# A nanobody against a bacterial globin-sensor domain

How can a binder cover a small hydrophobic patch while satisfying the charges around it? That is the problem posed by this bacterial globin-sensor domain-containing protein, whose helices display valine and isoleucine among glutamate, aspartate, lysine and arginine.

Target sequence: MVDSIKLLDVTEQNVEEIAEHWAMEVQKNKRTTHYQNIKKEKLVVYAIDFYRNLKKLLVPDDRIEFTQKYFLKYAKKCHEIGIPLHEAIYGLNLMRRHMWLYADFQAIFIDALEHNQAIDSIMRIMLMMDYAVYEITQYYLDKQ

Starting nanobody (VHH): EVQLVESGGGLVQAGGSLRLSCVASGIGKLSPAMAWYRQPPGNERDWVATIYKESTFYADSVKGRFTVSRDNAKNTLYLQMNSLEPEDTATYYCWDLLKNIWGQGTLVTVSS

The predicted pose of the binder on its target:
């Protein structure tokens, strides 16, 4: 059974706000300076797309194939708009971080069952990020 | 319950124009983030255009020829397609990004 993950539910309910905050951060962060060349609203749309796809990226189905295709497209878009590899990776890590910050601020992990779901969600996200780093790195190396 | 319904597709000669509409049914409203996608015959869906609040963004293949807009009073998203080419032949879908709802599509055929 594919479980409803509370972290994902909070993310889906707040997707625009989380995406707006990520876009603001990635444009002011010293480790992602090339994002300053991109209109903020475009970054928000990209982040909304990422957060909208999290459930498919983390749910056991055809997730490996879907995840690989998704991050190939992500890498292609980042490369086309002039984001260097290390900033594309760091920006993706910021997307993960901002989602977690919202869950923490909501204090939604109060009881032990919710804490176990949060840990499982974090581990699934870590695995997704491993695939993402692989696909994004491979794409950029192939373009050298 | 909200459904999106596209209309305005049809057969048009190369160089011609069409205007597509996407209307949210019932009491639902279009979100601030709306997009158009198209699916050419035998291919995957390709992004065409997005409107987020007052900002619009276009795929390179349609930039300068297509214009996305919205009328909040009519709860309608539009895609104005000018200088149509046979390569624009596809089923066009609207998408509400925040609600994650797709329309059923409207077919556009551009003949040479």
């Amino acid at each position: 059974m594919v479980d409803s993950i509370k972290l994902l539910d909070v993310t889906e309910q707040n997707v625009e706000e989380i995406a707006e905050h990520w876009a603001m951060e990635v444009q002011k962060n010293k480790r992602t300076t090339h994002y300053q060349n991109i209109k903020k609203e475009k970054l928000v749309v990209y982040a909304i797309d990422f957060y909208r796809n999290l459930k498919k990226l983390l749910v056991p189905d055809d997730r490996i194939e879907f995840t690989q295709k998704y991050f190939l497209k992500y890498a292609k878009k980042c490369h086309e708009i002039g984001i260097p590899l290390h900033e594309a990776i760091y920006g993706l890590n910021l997307m993960r971080r901002h989602m977690w910050l919202y869950a923490d601020f909501q204090a939604i992990f109060i009881d032990a069952l919710e804490h176990n779901q949060a840990i499982d969600s974090i581990m699934r996200i870590m695995l997704m990020m491993d695939y993402a780093v692989y696909e994004i790195t491979q794409y950029y190396l192939d373009k050298q | 319950e909200v459904q999106l319904v596209e209309s305005g597709g049809g057969l048009v000669q190369a160089g011609g124009s069409l205007r597509l509409s996407c209307v949210a049914s019932g009491i639902g409203k279009l979100s601030p983030a709306m997009a158009w996608y198209r699916q050419p015959p035998g291919n995957e869906r390709d992004w065409v255009a997005t409107i987020y609040k007052e900002s619009t963004f276009y795929a390179d293949s349609v930039k300068g020829r297509f214009t996305v807009s919205r009328d909040n009073a009519k709860n309608t998203l539009y895609l104005q397609m000018n200088s149509l080419e046979p390569e624009d032949t596809a089923t066009y879908y609207c998408w509400d990004l925040l609600k994650n709802i797709w329309g059923q599509g409207t077919l556009v055929t551009v003949s040479s």

All structures here are predicted, and each effect comes from comparing modelled interfaces rather than from measurement. Numbering runs sequentially along each chain, without an antibody scheme. Each design is built on the template, the best design so far. Substituted residues belong to the binder, and the residues they touch belong to the target.

## The CDR2 and CDR3 loops

Binder Phe57 rests against target Glu41 and Lys42. What follows from changing phenylalanine 57 to glycine?

This is expected to hurt badly, and no reliable binding pose emerges. Glycine probably leaves the carbon stems of those charged side chains uncovered and loosens CDR2.

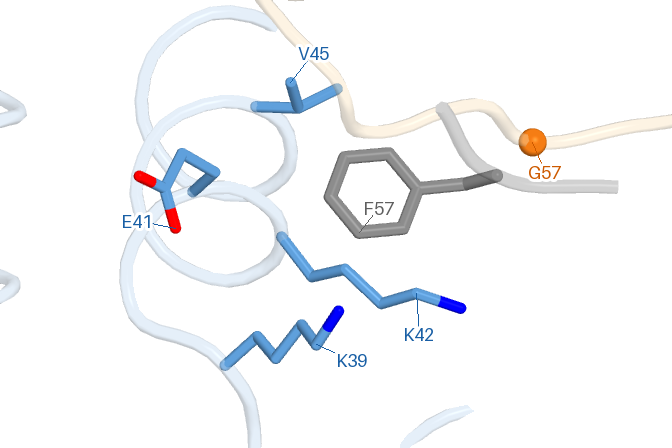
Phenylalanine 57 to glycine, with the old side chain gray, the new residue orange, and target Lys39, Glu41, Lys42 and Val45 blue. Dashes in these pictures mark polar contacts in a single prediction; a bond that most other predictions lack is treated as absent in the text.

In CDR3, Leu98 touches Glu16 and Ile48 and makes a backbone hydrogen bond to Arg52. How does leucine 98 to tryptophan fare?

It is expected to hurt severely. The binder cannot be placed with confidence, perhaps because the indole is too bulky here.

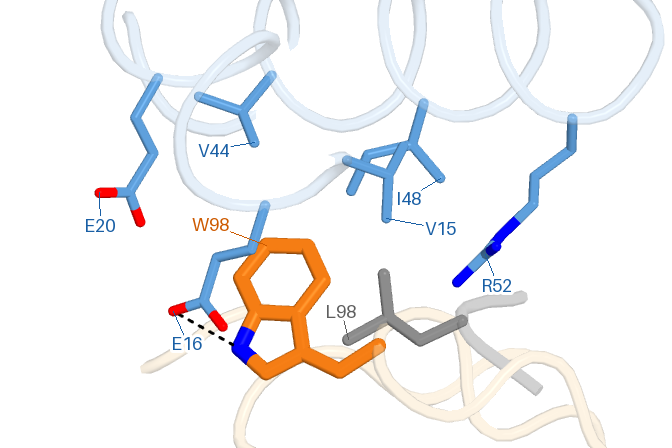
Leucine 98 to tryptophan, near target Glu16, Ile48 and Arg52.

In CDR2, Lys53 forms a salt bridge with Glu20, Ser55 hydrogen-bonds to Lys39, and Phe57 covers Glu41 and Lys42. What about combining lysine 53 to tryptophan, serine 55 to lysine and phenylalanine 57 to aspartate?

Together they are expected to hurt greatly, leaving the pose uncertain. A lost salt bridge and repulsion near target Lys39 and Glu41 are plausible causes that cannot be separated.

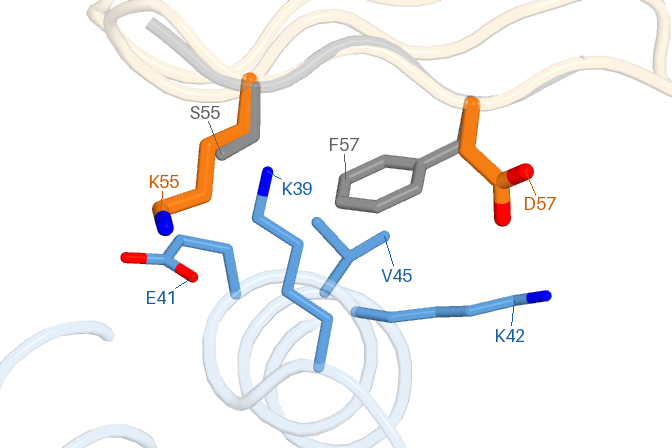
Serine 55 to lysine and phenylalanine 57 to aspartate, overlaid on the template's pose beside target Lys39, Glu41 and Lys42.

Besides bonding to Lys39, Ser55 touches Glu41. What does serine 55 to tyrosine do?

The substitution is expected to hurt, so the starting design remains the template. Tyrosine lies against both residues but loses the hydrogen bond, which the ring's contact apparently does not repay.

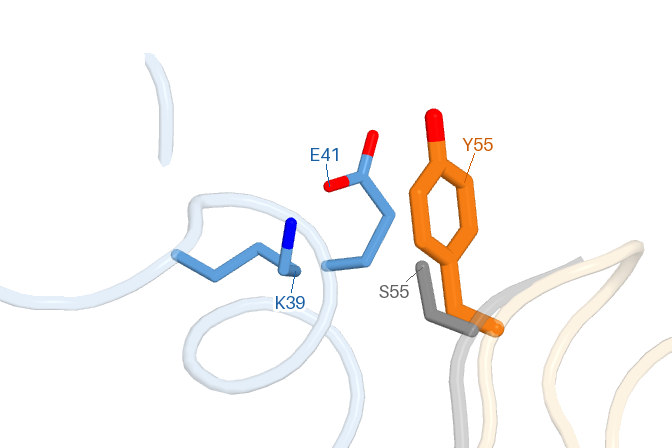
Serine 55 to tyrosine, beside target Lys39 and Glu41.

## The hydrophobic patch and its rim

Asn100 in CDR3 leans on target Arg52. What is the effect of asparagine 100 to tyrosine?

It is expected to help, and this design becomes the template. Tyr100 keeps the Arg52 contact and adds a hydrogen bond to target Asn53. The ring likely gives arginine a broad surface while carrying its hydroxyl farther than asparagine can reach.

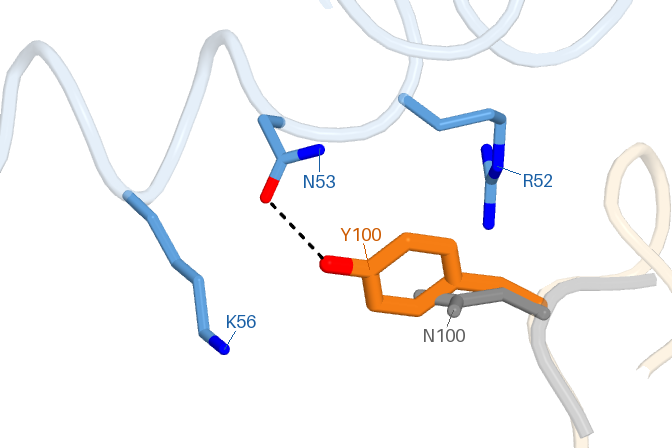
Asparagine 100 to tyrosine, with target Arg52, Asn53 and Lys56.

Binder Tyr52 in CDR2 hydrogen-bonds to Glu16 and Glu20 while covering Glu41, Val44 and Val45. Leu97 in CDR3 contacts Ile48, which Ala33 in CDR1 grazes. What comes of alanine 33 to glycine, tyrosine 52 to serine and leucine 97 to asparagine?

The trio is expected to hurt sharply and yields no dependable pose. All three remove nonpolar surface, probably exposing the patch, though none can be blamed individually.

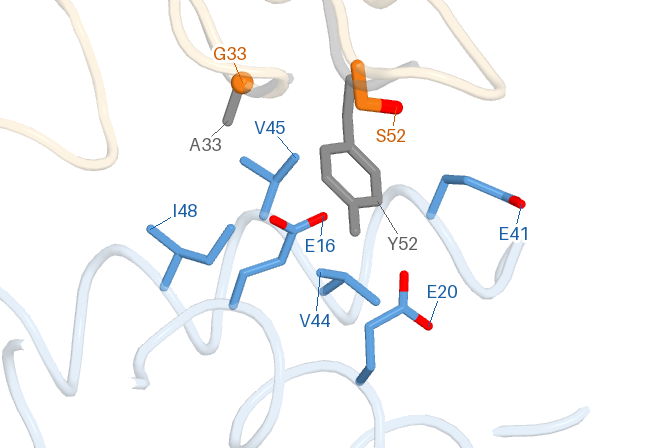
Tyrosine 52 to serine and alanine 33 to glycine, on the template's pose near target Glu16, Glu20, Val44, Val45 and Ile48.

Pro32 in CDR1 sits against Glu16. Does proline 32 to threonine matter?

Little difference is expected, and the template keeps proline. Threonine hydrogen-bonds to Glu16, and binder Phe57 gains contact with Lys39. These gains may merely offset the loss of proline's packing and rigidity.

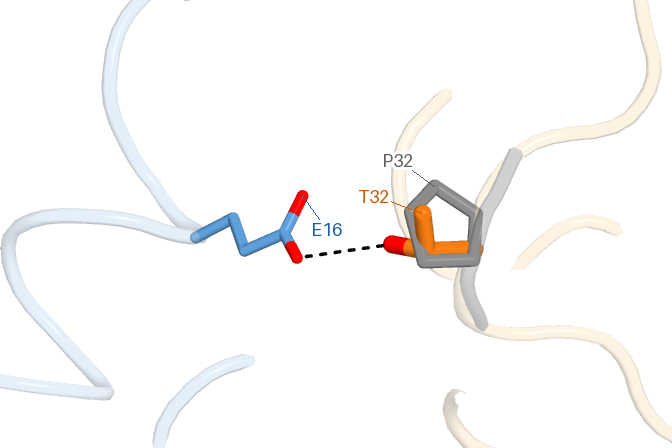
Proline 32 to threonine, beside target Glu16.

Leu97 lies against Ile48. How does leucine 97 to tyrosine turn out?

This one is expected to help and is carried forward. Tyr97 meets Val45 and Asp49 instead, while binder Phe57 gains contact with Lys39, and Tyr100 with Asn53 and Lys56. A ring with a polar tip may suit the boundary between patch and rim.

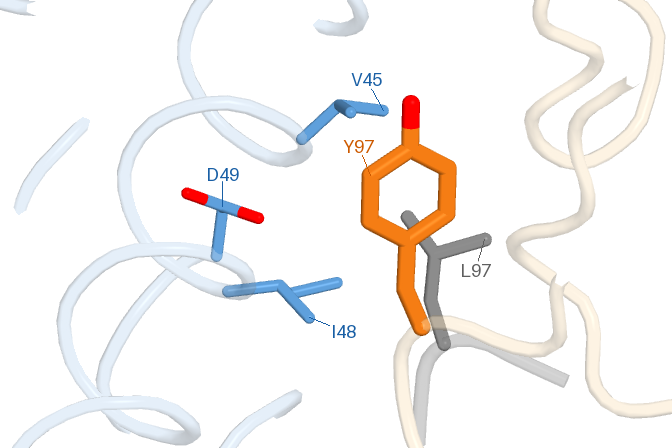
Leucine 97 to tyrosine, with target Val45, Ile48 and Asp49.

## Around target Glu16 and Arg52

Lys29 in CDR1 has no lasting contact, Pro32 brushes Glu16, and Leu98 touches Val15 and Ile48 with a backbone bond to Arg52. What happens with lysine 29 to arginine, proline 32 to threonine and leucine 98 to glutamine?

The set is expected to hurt considerably. Arg29 finds no steady partner, Gln98 retains leucine's contacts, and both Thr32 and Gln98 hydrogen-bond to Glu16. These contacts do not explain the loss, although burying an amide against hydrophobic residues could be costly.

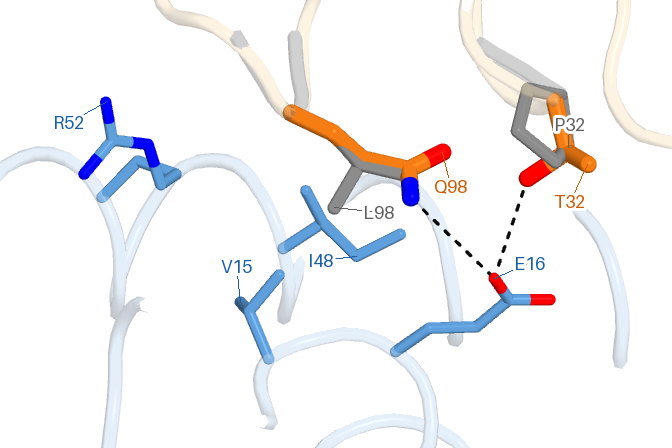
Leucine 98 to glutamine and proline 32 to threonine, near target Val15, Glu16, Ile48 and Arg52.

Ala33 grazes Ile48, Phe57 covers Lys39, Glu41 and Lys42, and Tyr100 meets Arg52, Asn53 and Lys56. What of alanine 33 to serine, phenylalanine 57 to tyrosine and tyrosine 100 to arginine?

They are expected to hurt a great deal, with no convincing pose. Arg100 might be repelled by target Arg52 and Lys56, but its effect is not isolated.

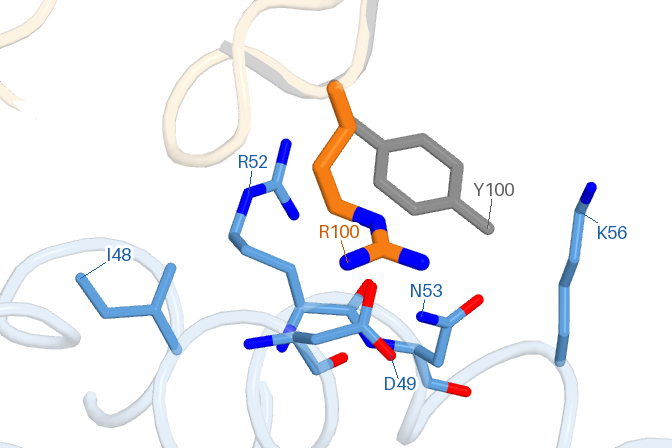
Tyrosine 100 to arginine, on the template's pose near target Arg52, Asn53 and Lys56.

Lys29 has no stable partner. What does lysine 29 to arginine do alone?

It is expected neither to help nor to hurt, and the template stands. Arginine preserves the charge and likewise makes no steady contact, which probably explains the indifference.

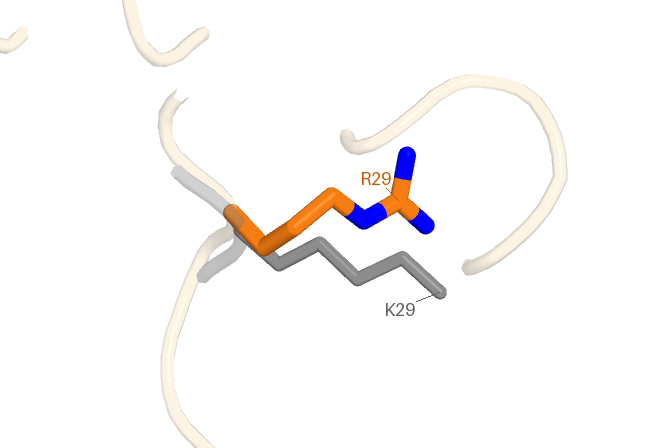
Lysine 29 to arginine, with no target residue near enough to draw.

Leu98 covers Val15 and Ile48 and bonds through its backbone to Arg52. What about leucine 98 to glutamine by itself?

Alone, it is expected to hurt badly, and the pose becomes unreliable. This template seems to need a hydrophobic side chain of leucine's size here.

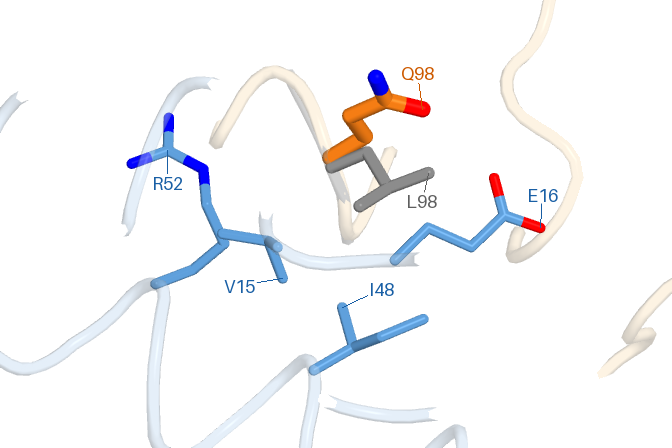
Leucine 98 to glutamine, on the template's pose beside target Val15, Glu16, Ile48 and Arg52.

## Along the helix bearing target Val45

Binder Tyr52 spans Glu16, Glu20 and the patch, Phe57 covers Lys39, Glu41 and Lys42, and Tyr97 meets Val45 and Asp49. What results from tyrosine 52 to isoleucine, phenylalanine 57 to tyrosine and tyrosine 97 to leucine?

These substitutions are expected to hurt severely, giving no trustworthy pose. Isoleucine cannot supply tyrosine's hydrogen bonds, and Leu97 reverses an earlier gain, so several losses may contribute.

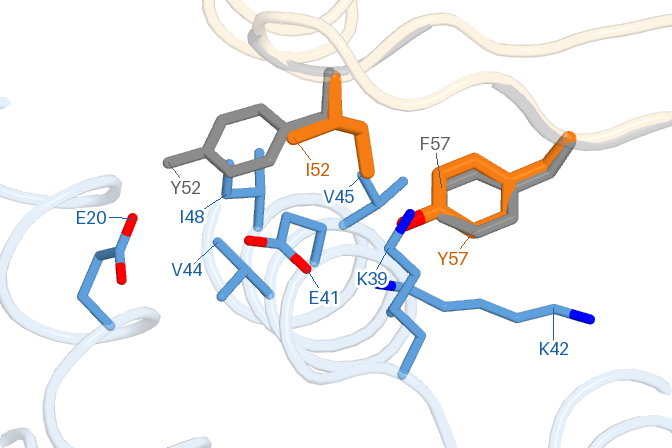
Tyrosine 52 to isoleucine and phenylalanine 57 to tyrosine, on the template's pose near target Glu20, Glu41, Lys42 and Val45.

Tyr100 lies along Arg52 and Lys56 and hydrogen-bonds to Asn53. How does tyrosine 100 to aspartate fare?

Despite the positive neighbours, it is expected to hurt greatly. No clear pose forms, suggesting that reach and contact surface matter more here than opposite charge.

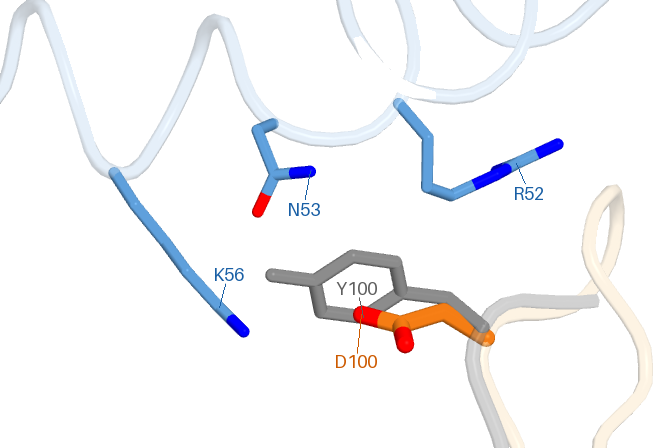
Tyrosine 100 to aspartate, with target Arg52, Asn53 and Lys56.

Lys29 lacks a steady partner, Phe57 covers Lys39, Glu41 and Lys42, and Leu98 meets Val15, Ile48 and Arg52. What follows from lysine 29 to arginine, phenylalanine 57 to leucine and leucine 98 to glutamine?

The combination is expected to help and becomes the template. The binder shifts: Leu57 settles on Val45, Tyr46 and Asp49, Gln98 only brushes Glu16, and Arg29 stays unengaged. Binder Pro32 and Ala33 now press against Glu16, with Ala33 adding a backbone hydrogen bond. Binder Tyr52 loses its hydrogen bond to Glu16, Ser55 its bond to Lys39, and Lys53 its salt bridge.

Glutamine may be tolerated because it has left the hydrophobic patch. Leu57 is never tried alone, so the gain belongs to the combination.

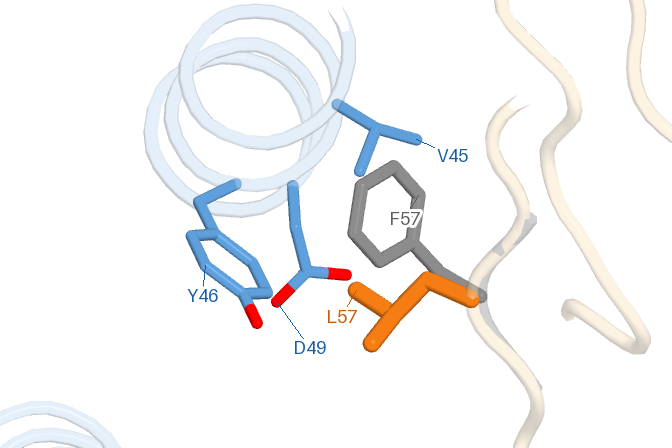
Phenylalanine 57 to leucine, with the old binder overlaid on the new pose beside target Val45, Tyr46 and Asp49.

Ala33 now touches Glu16 and hydrogen-bonds to it through the backbone. What does alanine 33 to methionine do?

It is expected to hurt sharply, so alanine stays. The pose is left in doubt, possibly because a long side chain blocks the backbone's close approach.

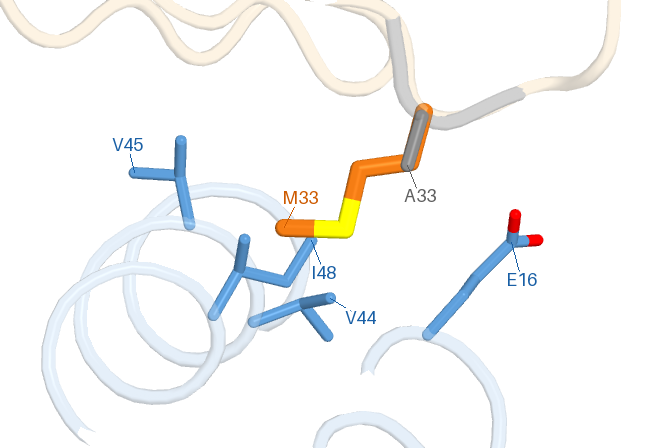
Alanine 33 to methionine, on the template's pose near target Glu16, Val44, Val45 and Ile48.

## The whole interface

The best design carries Arg29, Leu57, Tyr97, Gln98 and Tyr100. Together these substitutions are expected to help greatly relative to the start, and the interface is confidently predicted.

Its sequence: EVQLVESGGGLVQAGGSLRLSCVASGIGRLSPAMAWYRQPPGNERDWVATIYKESTLYADSVKGRFTVSRDNAKNTLYLQMNSLEPEDTATYYCWDYQKYIWGQGTLVTVSS

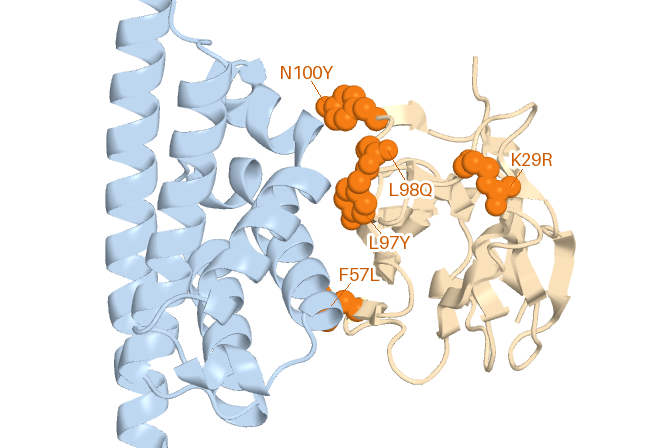
The final complex, with the target pale blue, the binder pale orange and side chains that differ from the start as orange spheres.

The predictions favor covering the target's hydrophobic patch with side chains that also suit its charged rim. Binder Tyr52 covers Val44, Val45 and Ile48 while hydrogen-bonding to Glu20, and binder Thr50 and Leu57 add cover on Val45. Tyrosine is favored at binder positions 97 and 100, which in the final pose meet target Val15 and Ile48, and Glu12 and Gln13, respectively.

At the rim, the predictions favor small residues: binder Ala33 against target Glu16, and binder Ser55, now hydrogen-bonded to target Glu41. The framework also contributes, with Trp47 on target Arg52 and Asp60 in a salt bridge with target Lys73.

They disfavor methionine at binder position 33, tyrosine at 55, glycine at 57, tryptophan at 98 and aspartate at 100. Such preferences can depend on the pose: position 98 favors leucine while it faces the patch, and accepts glutamine only in the shifted arrangement.